Editing an antibody Fv against an actinomycete glutathione S-transferase

A phenylalanine in a surface loop is the landmark of this site on glutathione S-transferase from Actinomycetes, and the starting Fv reaches it with CDR-H3. Every structure and binding outcome discussed here is a computer prediction, not a measurement.

Target: MTDLLHLCSEQEWATYRAAGEIVPPSLTTDGFVHLSTPEQVHLPANRLFRGRTDLVVLHVDPEALPGEVRWEPGVPGDPASMRFPHHYAAIPTGAVRRVESFPPGDDGLFG

Starting Fv: VH: QITLKESGPTLVKPTQTLTLTCTFSGFSLDEDGTVTSWIRQPPGKALEWLALINHGGYTLNNPSLKSRLTVTKDTSKNQVVLTMTNMDPVDTATYYCARRPRETNEDYWGQGTLVTVSS VL: DIQMTQSPSSLSTSVGDRVTITCRASQGVDYGLAWYQQKPGKAPKLLIYEARGPQSGVASRFSGSGSGTDFTFTISSLQPEDVATYFCQQLRSPPPTFGQGTKLEIK

Backbone model:
């Protein structure tokens, strides 16, 4: 099975690692953690994090997820055909298989 | 029309356990992407976020109160329940439940219920 | 926890005046900030989301600005019905935390 990806900053990852759980803002505001496939990850990166040089990608083992995953539009108003995996609970840091630096290209875009 | 109403005791003695119920109308707790939160406000003081529960039953508690709080839901009654153990006079506050549906980004609060903790 | 500091703690001004309330976060919160109005005996009412977005049905005299750590809430022309306490709240990092509030009165 292909890993699911979570975007965050290096500092956010350090915080999650120390706490043992990935608890991003979306969990308290929307009730879920944003994930993406490898083919999708540049989309939220460019939408939300354009030009950021401090991003990492957390490679999450979908078999280690304790909660429900729903494939839903990334934000309200996205086309119904554009679906991203949303995990409806915190993600234990033990589900992260590796952490990869995710810098933008020379034009500031992720790709 | 979405409405929320808190119910439960208004007077609790120190060390007792508080149980508050939030009852929803015009909305089902089974709807996707929804979060119900509990917030309190001591008289004359700032609001304090207590806990949340989402569609799937995942809960998150304020770390400062974590072991004292339990949030559950009963979808058949369309209710969310807050339980808070070992009440103390400093816990005297108005307790609110609140919900923000993902689709509308609108904020819905109950009217609040004042809970007094006193001997 | 991220601490939210509001200024001023109270304000007394005249109908028609411009009102400015500020909120400072102890850490950056990007645009993850909301402004609420609370009238005596009532639940808070969300006015501004994501620092600058007016909630549906909110009068145009209410606005928000800022990002990161410094935020401003403005009432362009105070009306009698705006007497209330106003709060900011950060939503970036759990637990979501509130400012101590600003009590607004008409002199």
């Amino acid at each position: 099975m292909t890993d699911l990806l979570h975007l965050c900053s290096e500092q956010e990852w350090a915080t999650y690692r120390a706490a043992g759980e990935i608890v991003p803002p979306s969990l308290t505001t929307d009730g879920f953690v944003h994930l993406s496939t490898p083919e999708q990850v540049h989309l939220p990166a460019n939408r939300l994090f354009r030009g950021r040089t401090d991003l990492v990608v957390l490679h999450v083992d979908p078999e280690a997820l304790p909660g429900e995953v729903r494939w839903e539009p990334g934000v309200p108003g996205d086309p119904a055909s554009m679906r991203f995996p949303h995990h409806y609970a915190a993600i234990p840091t033990g589900a992260v298989r590796r952490v990869e630096s995710f810098p933008p290209g020379d034009d500031g875009l992720f790709g | 029309q979405i409405t929320l109403k808190e119910s439960g005791p208004t007077l609790v003695k120190p060390t007792q356990t508080l149980t508050l119920t939030c009852t929803f109308s015009g909305f089902s707790l089974d709807e996707d992407g929804t979060v119900t939160s509990w917030i309190r406000q001591p008289p004359g003081k700032a609001l304090e976020w207590l806990a949340l529960i989402n569609h799937g039953g995942y809960t998150l508690n304020n770390p400062s109160l974590k072991s004292r709080l339990t949030v559950t839901k009963d979808t058949s009654k369309n209710q969310v329940v807050l339980t808070m153990t070992n009440m103390d006079p400093v816990d005297t506050a108005t307790y609110y439940c609140a919900r923000r549906p993902r689709e509308t980004n609108e904020d819905y609060w109950g009217q609040g219920t004042l809970v007094t903790v006193s001997s | 926890d991220i601490q939210m500091t509001q200024s001023p703690s109270s304000l007394s001004t005249s109908v028609g005046d411009r009102v400015t309330i500020t909120c400072r976060a102890s850490q950056g919160v990007d645009y993850g900030l909301a402004w609420y109005q609370q009238k005596p005996g009532k639940a808070p009412k969300l006015l501004i989301y994501e620092a600058r977005g007016p909630q549906s049905g909110v009068a145009s005299r209410f606005s928000g600005s800022g990002s990161g750590t410094d935020f401003t809430f403005t009432i362009s022309s105070l009306q009698p019905e705006d007497v209330a306490t106003y709060f900011c709240q950060q939503l970036r990092s759990p637990p979501p935390t509130f400012g101590q509030g600003t009590k607004l009165e008409i002199k």

Numbering runs sequentially along each chain and follows no antibody scheme. Binder residues are marked heavy-chain or light-chain, and all others belong to the target. Each variant is compared with the template, meaning the best design so far.

1. Heavy-chain R102F replaces a CDR-H3 arginine that lies against target F32, forms a salt bridge with E72 and hydrogen-bonds to the backbone of P73 and G74. By the model, this variant is less likely to bind. The ring meets target D30, F32, V75 and P76, and the heavy-chain G33 backbone gains a hydrogen bond to target Y88. Apparently this does not repay the lost polar contacts.

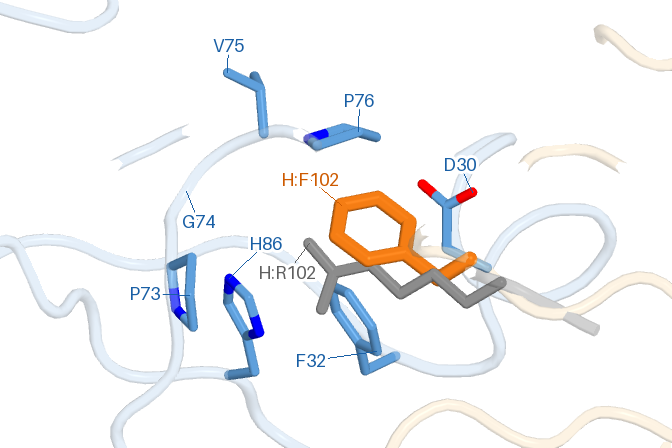
Heavy-chain R102F, with the old side chain gray, the new one orange and target residues, including D30, F32, V75 and P76, blue. Only one of the repeated predictions is pictured each time, with dashes for its possible hydrogen bonds; the text counts only contacts that most of the models share.

2. Light-chain L91S puts serine in place of a CDR-L3 leucine resting on target T29. The predicted chance of binding stays about level. Serine only grazes target P25, T28 and T29, which suggests that the leucine contact contributes little.

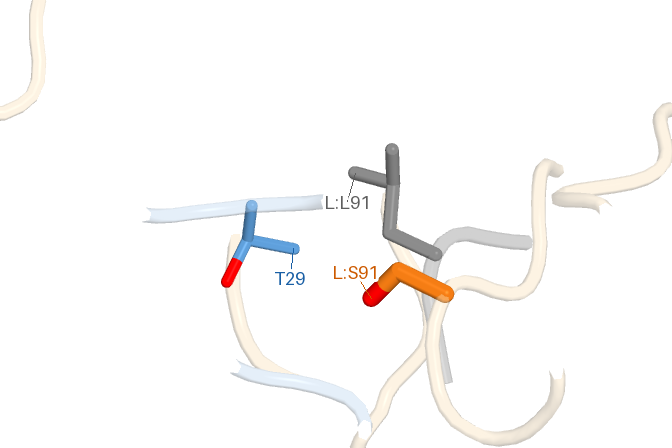
Light-chain L91S beside target T29.

3. Heavy-chain R102I swaps the arginine that engages target F32, E72, P73 and G74 for a branched hydrocarbon. Binding becomes less likely in the model. Isoleucine keeps only the F32 contact, so in this template the arginine's charged, hydrogen-bonding tip seems to matter.

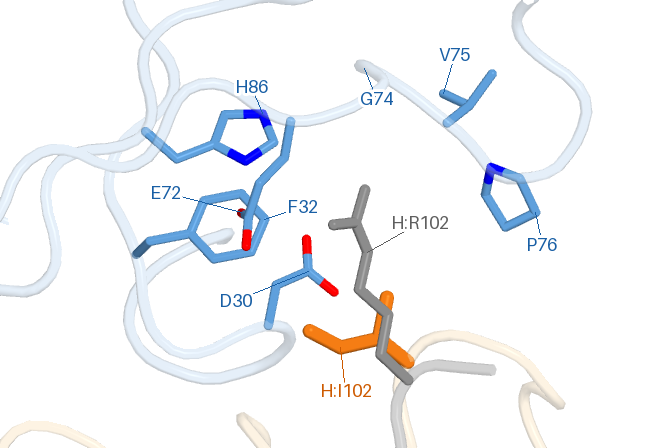
Heavy-chain R102I among target F32, E72, G74 and their neighbors.

4. Heavy-chain E31T changes a CDR-H1 glutamate that has no consistent contact with the target. The model finds the variant about as likely to bind. Threonine finds no partner either, probably because the position is too far from the surface.

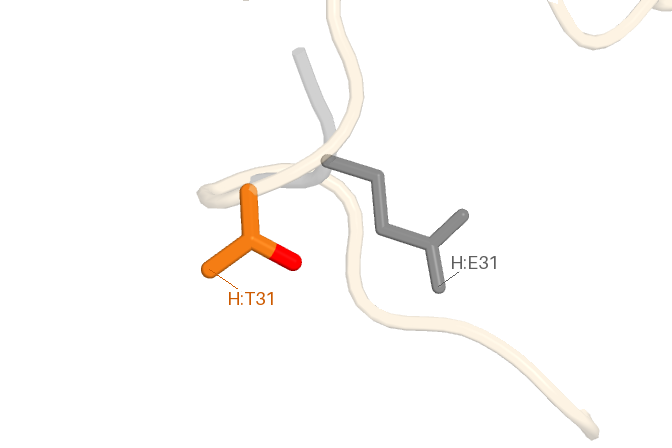
Heavy-chain E31T, with no target residue near enough to show.

5. Heavy-chain Y58E exchanges a CDR-H2 tyrosine lying across target L27, A89 and A90 for glutamate. The result is far less likely to bind, by the model. No reliable docking arrangement emerges, so there are no new contacts to read. A carboxylate is plausibly a poor substitute for a ring on this nonpolar patch.

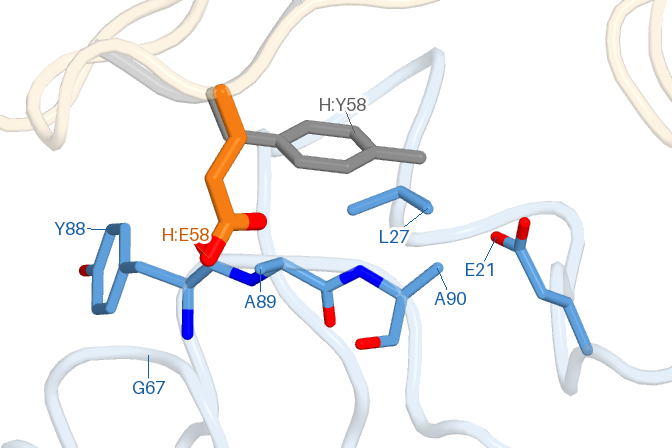
Heavy-chain Y58E, overlaid on the earlier design's pose, near target L27, A89 and A90.

6. Light-chain R92I replaces a CDR-L3 arginine that pairs with target E12 and leans on P25. Modelled binding is about as likely as before. Isoleucine keeps the P25 contact, while the salt bridge disappears and light-chain P94 leaves target T28. The charge pair looks dispensable, as salt bridges exposed to water often are.

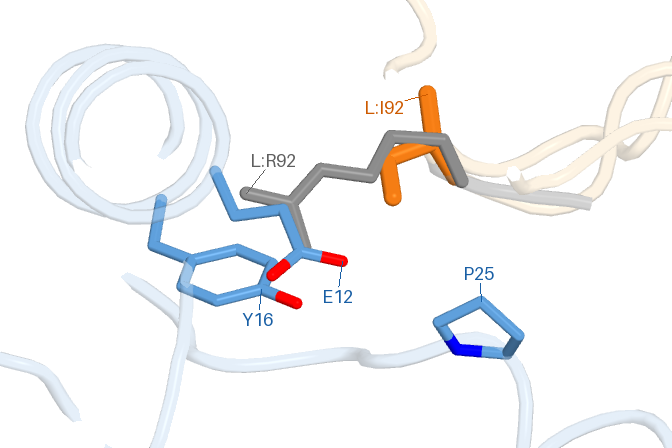
Light-chain R92I, with the old binder overlaid on the new pose, near target E12, Y16 and P25.

7. Heavy-chain Y58Q puts a neutral amide where tyrosine covers target L27, A89 and A90. The model rates binding far less likely and cannot place the Fv with confidence. Since glutamine fares like glutamate, losing the broad nonpolar surface is a better explanation than charge alone.

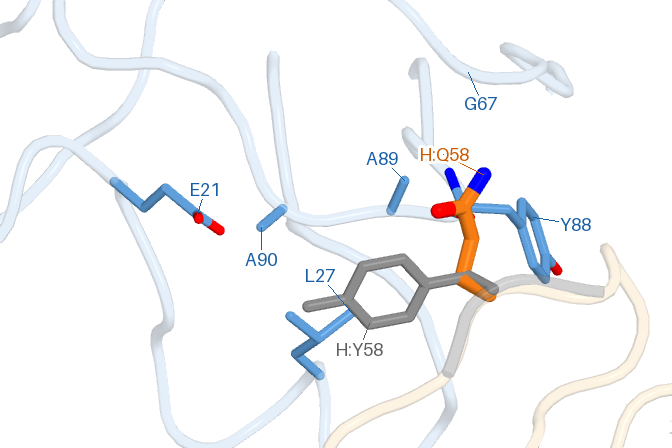
Heavy-chain Y58Q, overlaid on the earlier design's pose, near target L27, A89 and A90.

8. Heavy-chain T34F enlarges a CDR-H1 threonine that just brushes target D30. The computed likelihood of binding hardly moves. The ring also only brushes D30, so its bulk seems to go unused. Elsewhere, heavy-chain V35 meets target T29, light-chain P94 shifts from target T28 to V23, and light-chain D30 approaches the like-charged target E12.

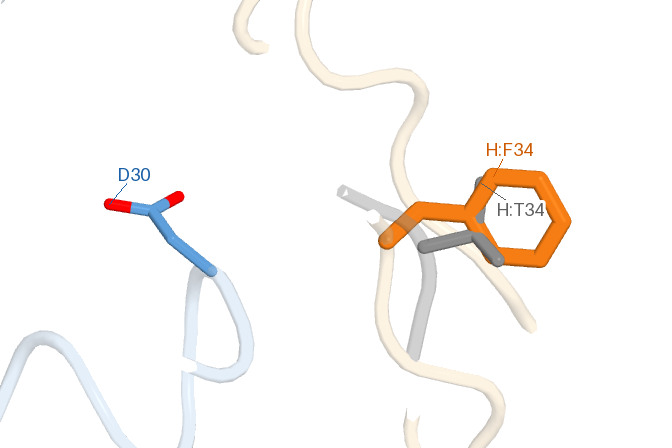
Heavy-chain T34F beside target D30.

9. Light-chain R92Y substitutes tyrosine for the arginine touching target E12 and P25. This variant is more likely to bind, by the model, and becomes the template. Tyrosine lies against E12, light-chain P94 gains target V23, and heavy-chain D32 loses both its salt bridge to target R70 and its closeness to the like-charged E72. Because isoleucine makes no difference here, the benefit probably comes from tyrosine's ring or hydroxyl more than from removing the charge.

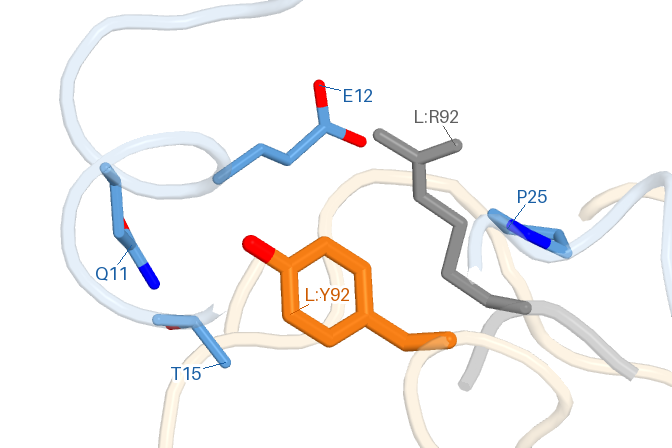
Light-chain R92Y with target Q11, E12, T15 and P25.

10. Heavy-chain G33I adds a side chain to a CDR-H1 glycine that skims target D30 and Y88. Against the new template, predicted binding is about equally likely. Isoleucine settles on Y88 and heavy-chain V35 reaches target D30, but heavy-chain H55 loses its own contact with target Y88. The changes may simply cancel.

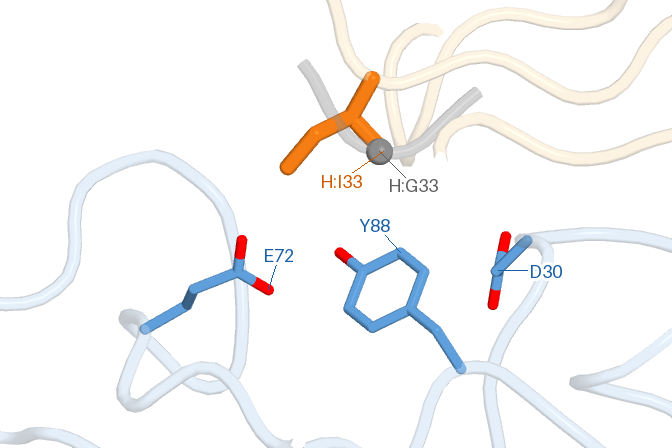
Heavy-chain G33I with target D30, E72 and Y88.

11. Heavy-chain G33L places leucine at the same glycine beside target D30 and Y88. The model sees no real change in the chance of binding. Leucine rests on target R70, while heavy-chain H55 loses target Y88 and heavy-chain R102 loses its hydrogen bond to the target G74 backbone. This looks like another even trade.

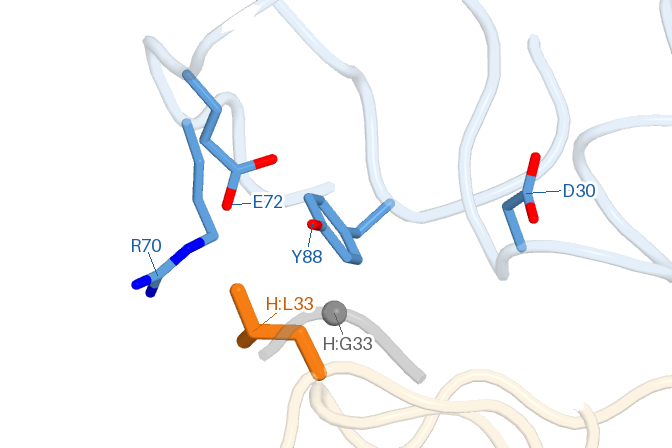
Heavy-chain G33L with target D30, R70, E72 and Y88.

12. Heavy-chain Y58M turns the tyrosine over target L27, A89 and A90 into a flexible nonpolar chain. That leaves the Fv less likely to bind, according to the model. Methionine holds L27 and A89 but misses A90, while heavy-chain V35 and L60 pick up target D30 and L27, respectively. The drop is milder than with the polar replacements, suggesting that hydrophobicity does part of the job and tyrosine's shape adds to it.

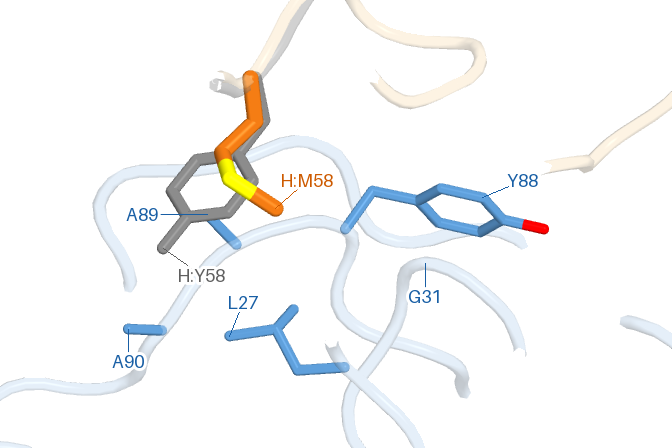
Heavy-chain Y58M near target L27, A89 and A90.

13. Heavy-chain N54W replaces a CDR-H2 asparagine that sits against target G31 and hydrogen-bonds to the backbone of G31 and Y88. Binding is predicted to be far less likely. The model settles on no dependable pose. Tryptophan is presumably too large here and cannot reproduce the amide's hydrogen bonds.

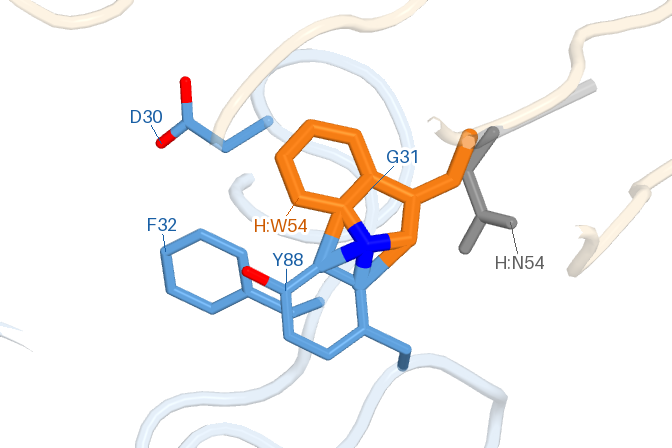
Heavy-chain N54W with target D30, G31, F32 and Y88.

14. Heavy-chain N54G removes that same side chain from target G31 and Y88. By the model, the variant is far less likely to bind. Glycine makes no lasting contact, and heavy-chain R102 also loses its bond to the target G74 backbone. Crowding cannot explain this result, so the amide, which both donates and accepts hydrogen bonds, appears to be what counts.

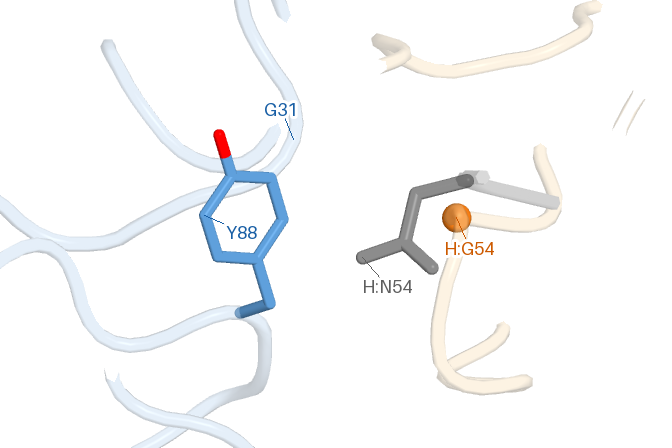
Heavy-chain N54G with target G31 and Y88.

15. Light-chain G32Y puts tyrosine at a CDR-L1 glycine with no regular target contact. The model makes this variant more likely to bind, so the edit joins light-chain R92Y in the template. The ring lies on target P25, and aromatic rings pair well with proline, which may explain the gain. Meanwhile, the light-chain G28 backbone hydrogen-bonds to target Q11, heavy-chain V35 meets target D30, and light-chain L91 leaves target T29.

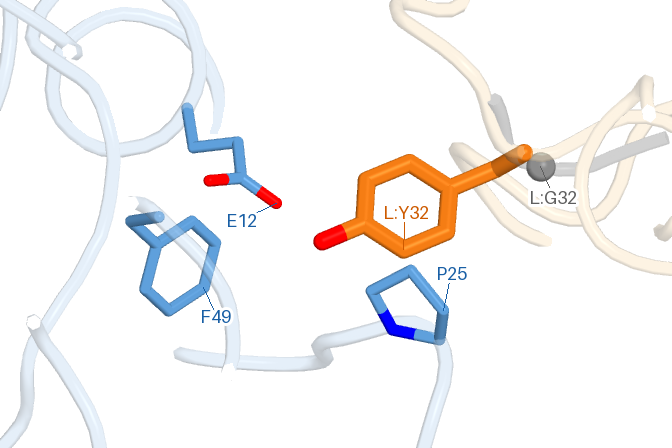
Light-chain G32Y with target E12, P25 and F49.

16. Heavy-chain R102F returns on the current template, where the arginine touches target F32 and hydrogen-bonds to the P73 backbone. The variant is about as likely to bind, by the model, and arginine stays. Phenylalanine again meets target D30, F32, V75 and P76, and heavy-chain V35 gains target G31. Unlike in variant 1, the arginine has no bonds to target E72 or G74 to give up, which may be why the swap is now tolerated.

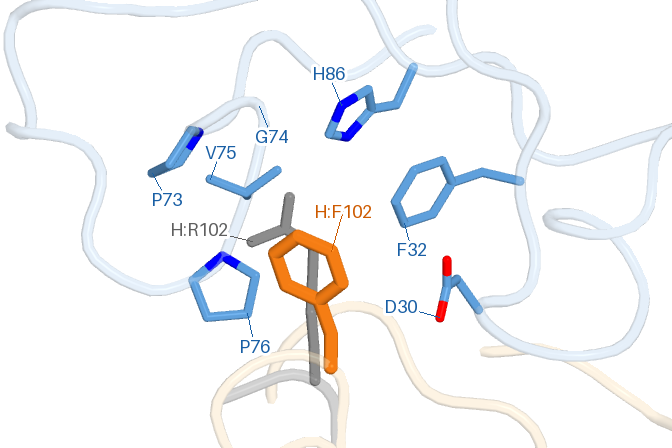
Heavy-chain R102F among target D30, F32, P73, V75 and P76.

17. Heavy-chain E103Y changes a CDR-H3 glutamate that only just reaches target P76. The predicted likelihood of binding is essentially unchanged, and the template stands. Tyrosine spreads over target P73, V75 and P76. Heavy-chain R102 regains its salt bridge to target E72 and hydrogen-bonds to Y88, but releases the P73 backbone. The contacts do not explain why these additions bring no gain.

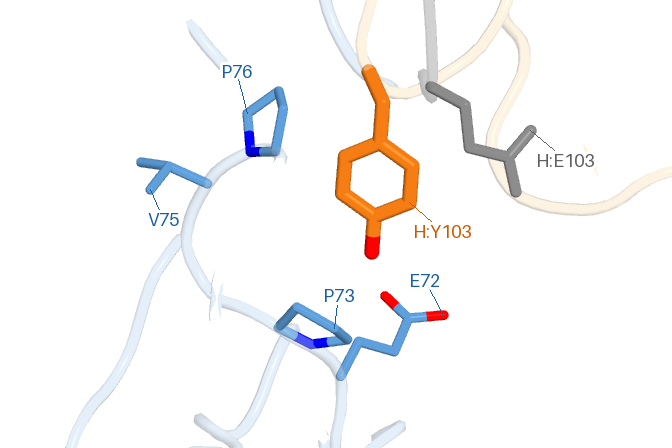
Heavy-chain E103Y with target E72, P73, V75 and P76.

The best design is variant 15, which carries light-chain G32Y/R92Y. By the model, it is far more likely to bind than the starting Fv, and its interface is predicted with confidence.

Final Fv: VH: QITLKESGPTLVKPTQTLTLTCTFSGFSLDEDGTVTSWIRQPPGKALEWLALINHGGYTLNNPSLKSRLTVTKDTSKNQVVLTMTNMDPVDTATYYCARRPRETNEDYWGQGTLVTVSS VL: DIQMTQSPSSLSTSVGDRVTITCRASQGVDYYLAWYQQKPGKAPKLLIYEARGPQSGVASRFSGSGSGTDFTFTISSLQPEDVATYFCQQLYSPPPTFGQGTKLEIK

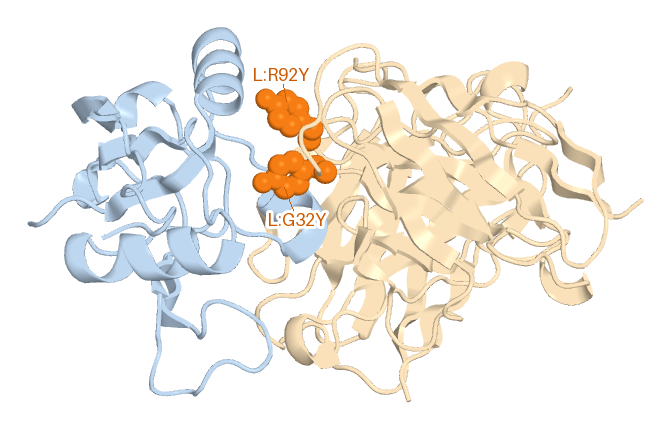
The final complex, with the target pale blue, the binder pale orange and the light-chain G32Y/R92Y side chains as orange spheres.

For this target, the predictions favor keeping the CDR-H2 anchors: the small amide of heavy-chain N54 against the backbone of target G31 and Y88, and the ring of heavy-chain Y58 across target L27, A89 and A90. They also favor light-chain Y32 on target P25 and light-chain Y92, which in the final model lies against target Q11 and E12 and hydrogen-bonds to Q11 and the E12 backbone. Facing target F32, arginine is the safest choice at heavy-chain 102, with phenylalanine matching it only in the template carrying both new tyrosines.

The predictions argue against glutamate, glutamine or even methionine at heavy-chain 58, against tryptophan or glycine at heavy-chain 54, and against isoleucine at heavy-chain 102. Extra bulk at heavy-chain 33, 34 or 103 is tolerated but brings no predicted benefit, so a new contact alone is weak evidence of a better design.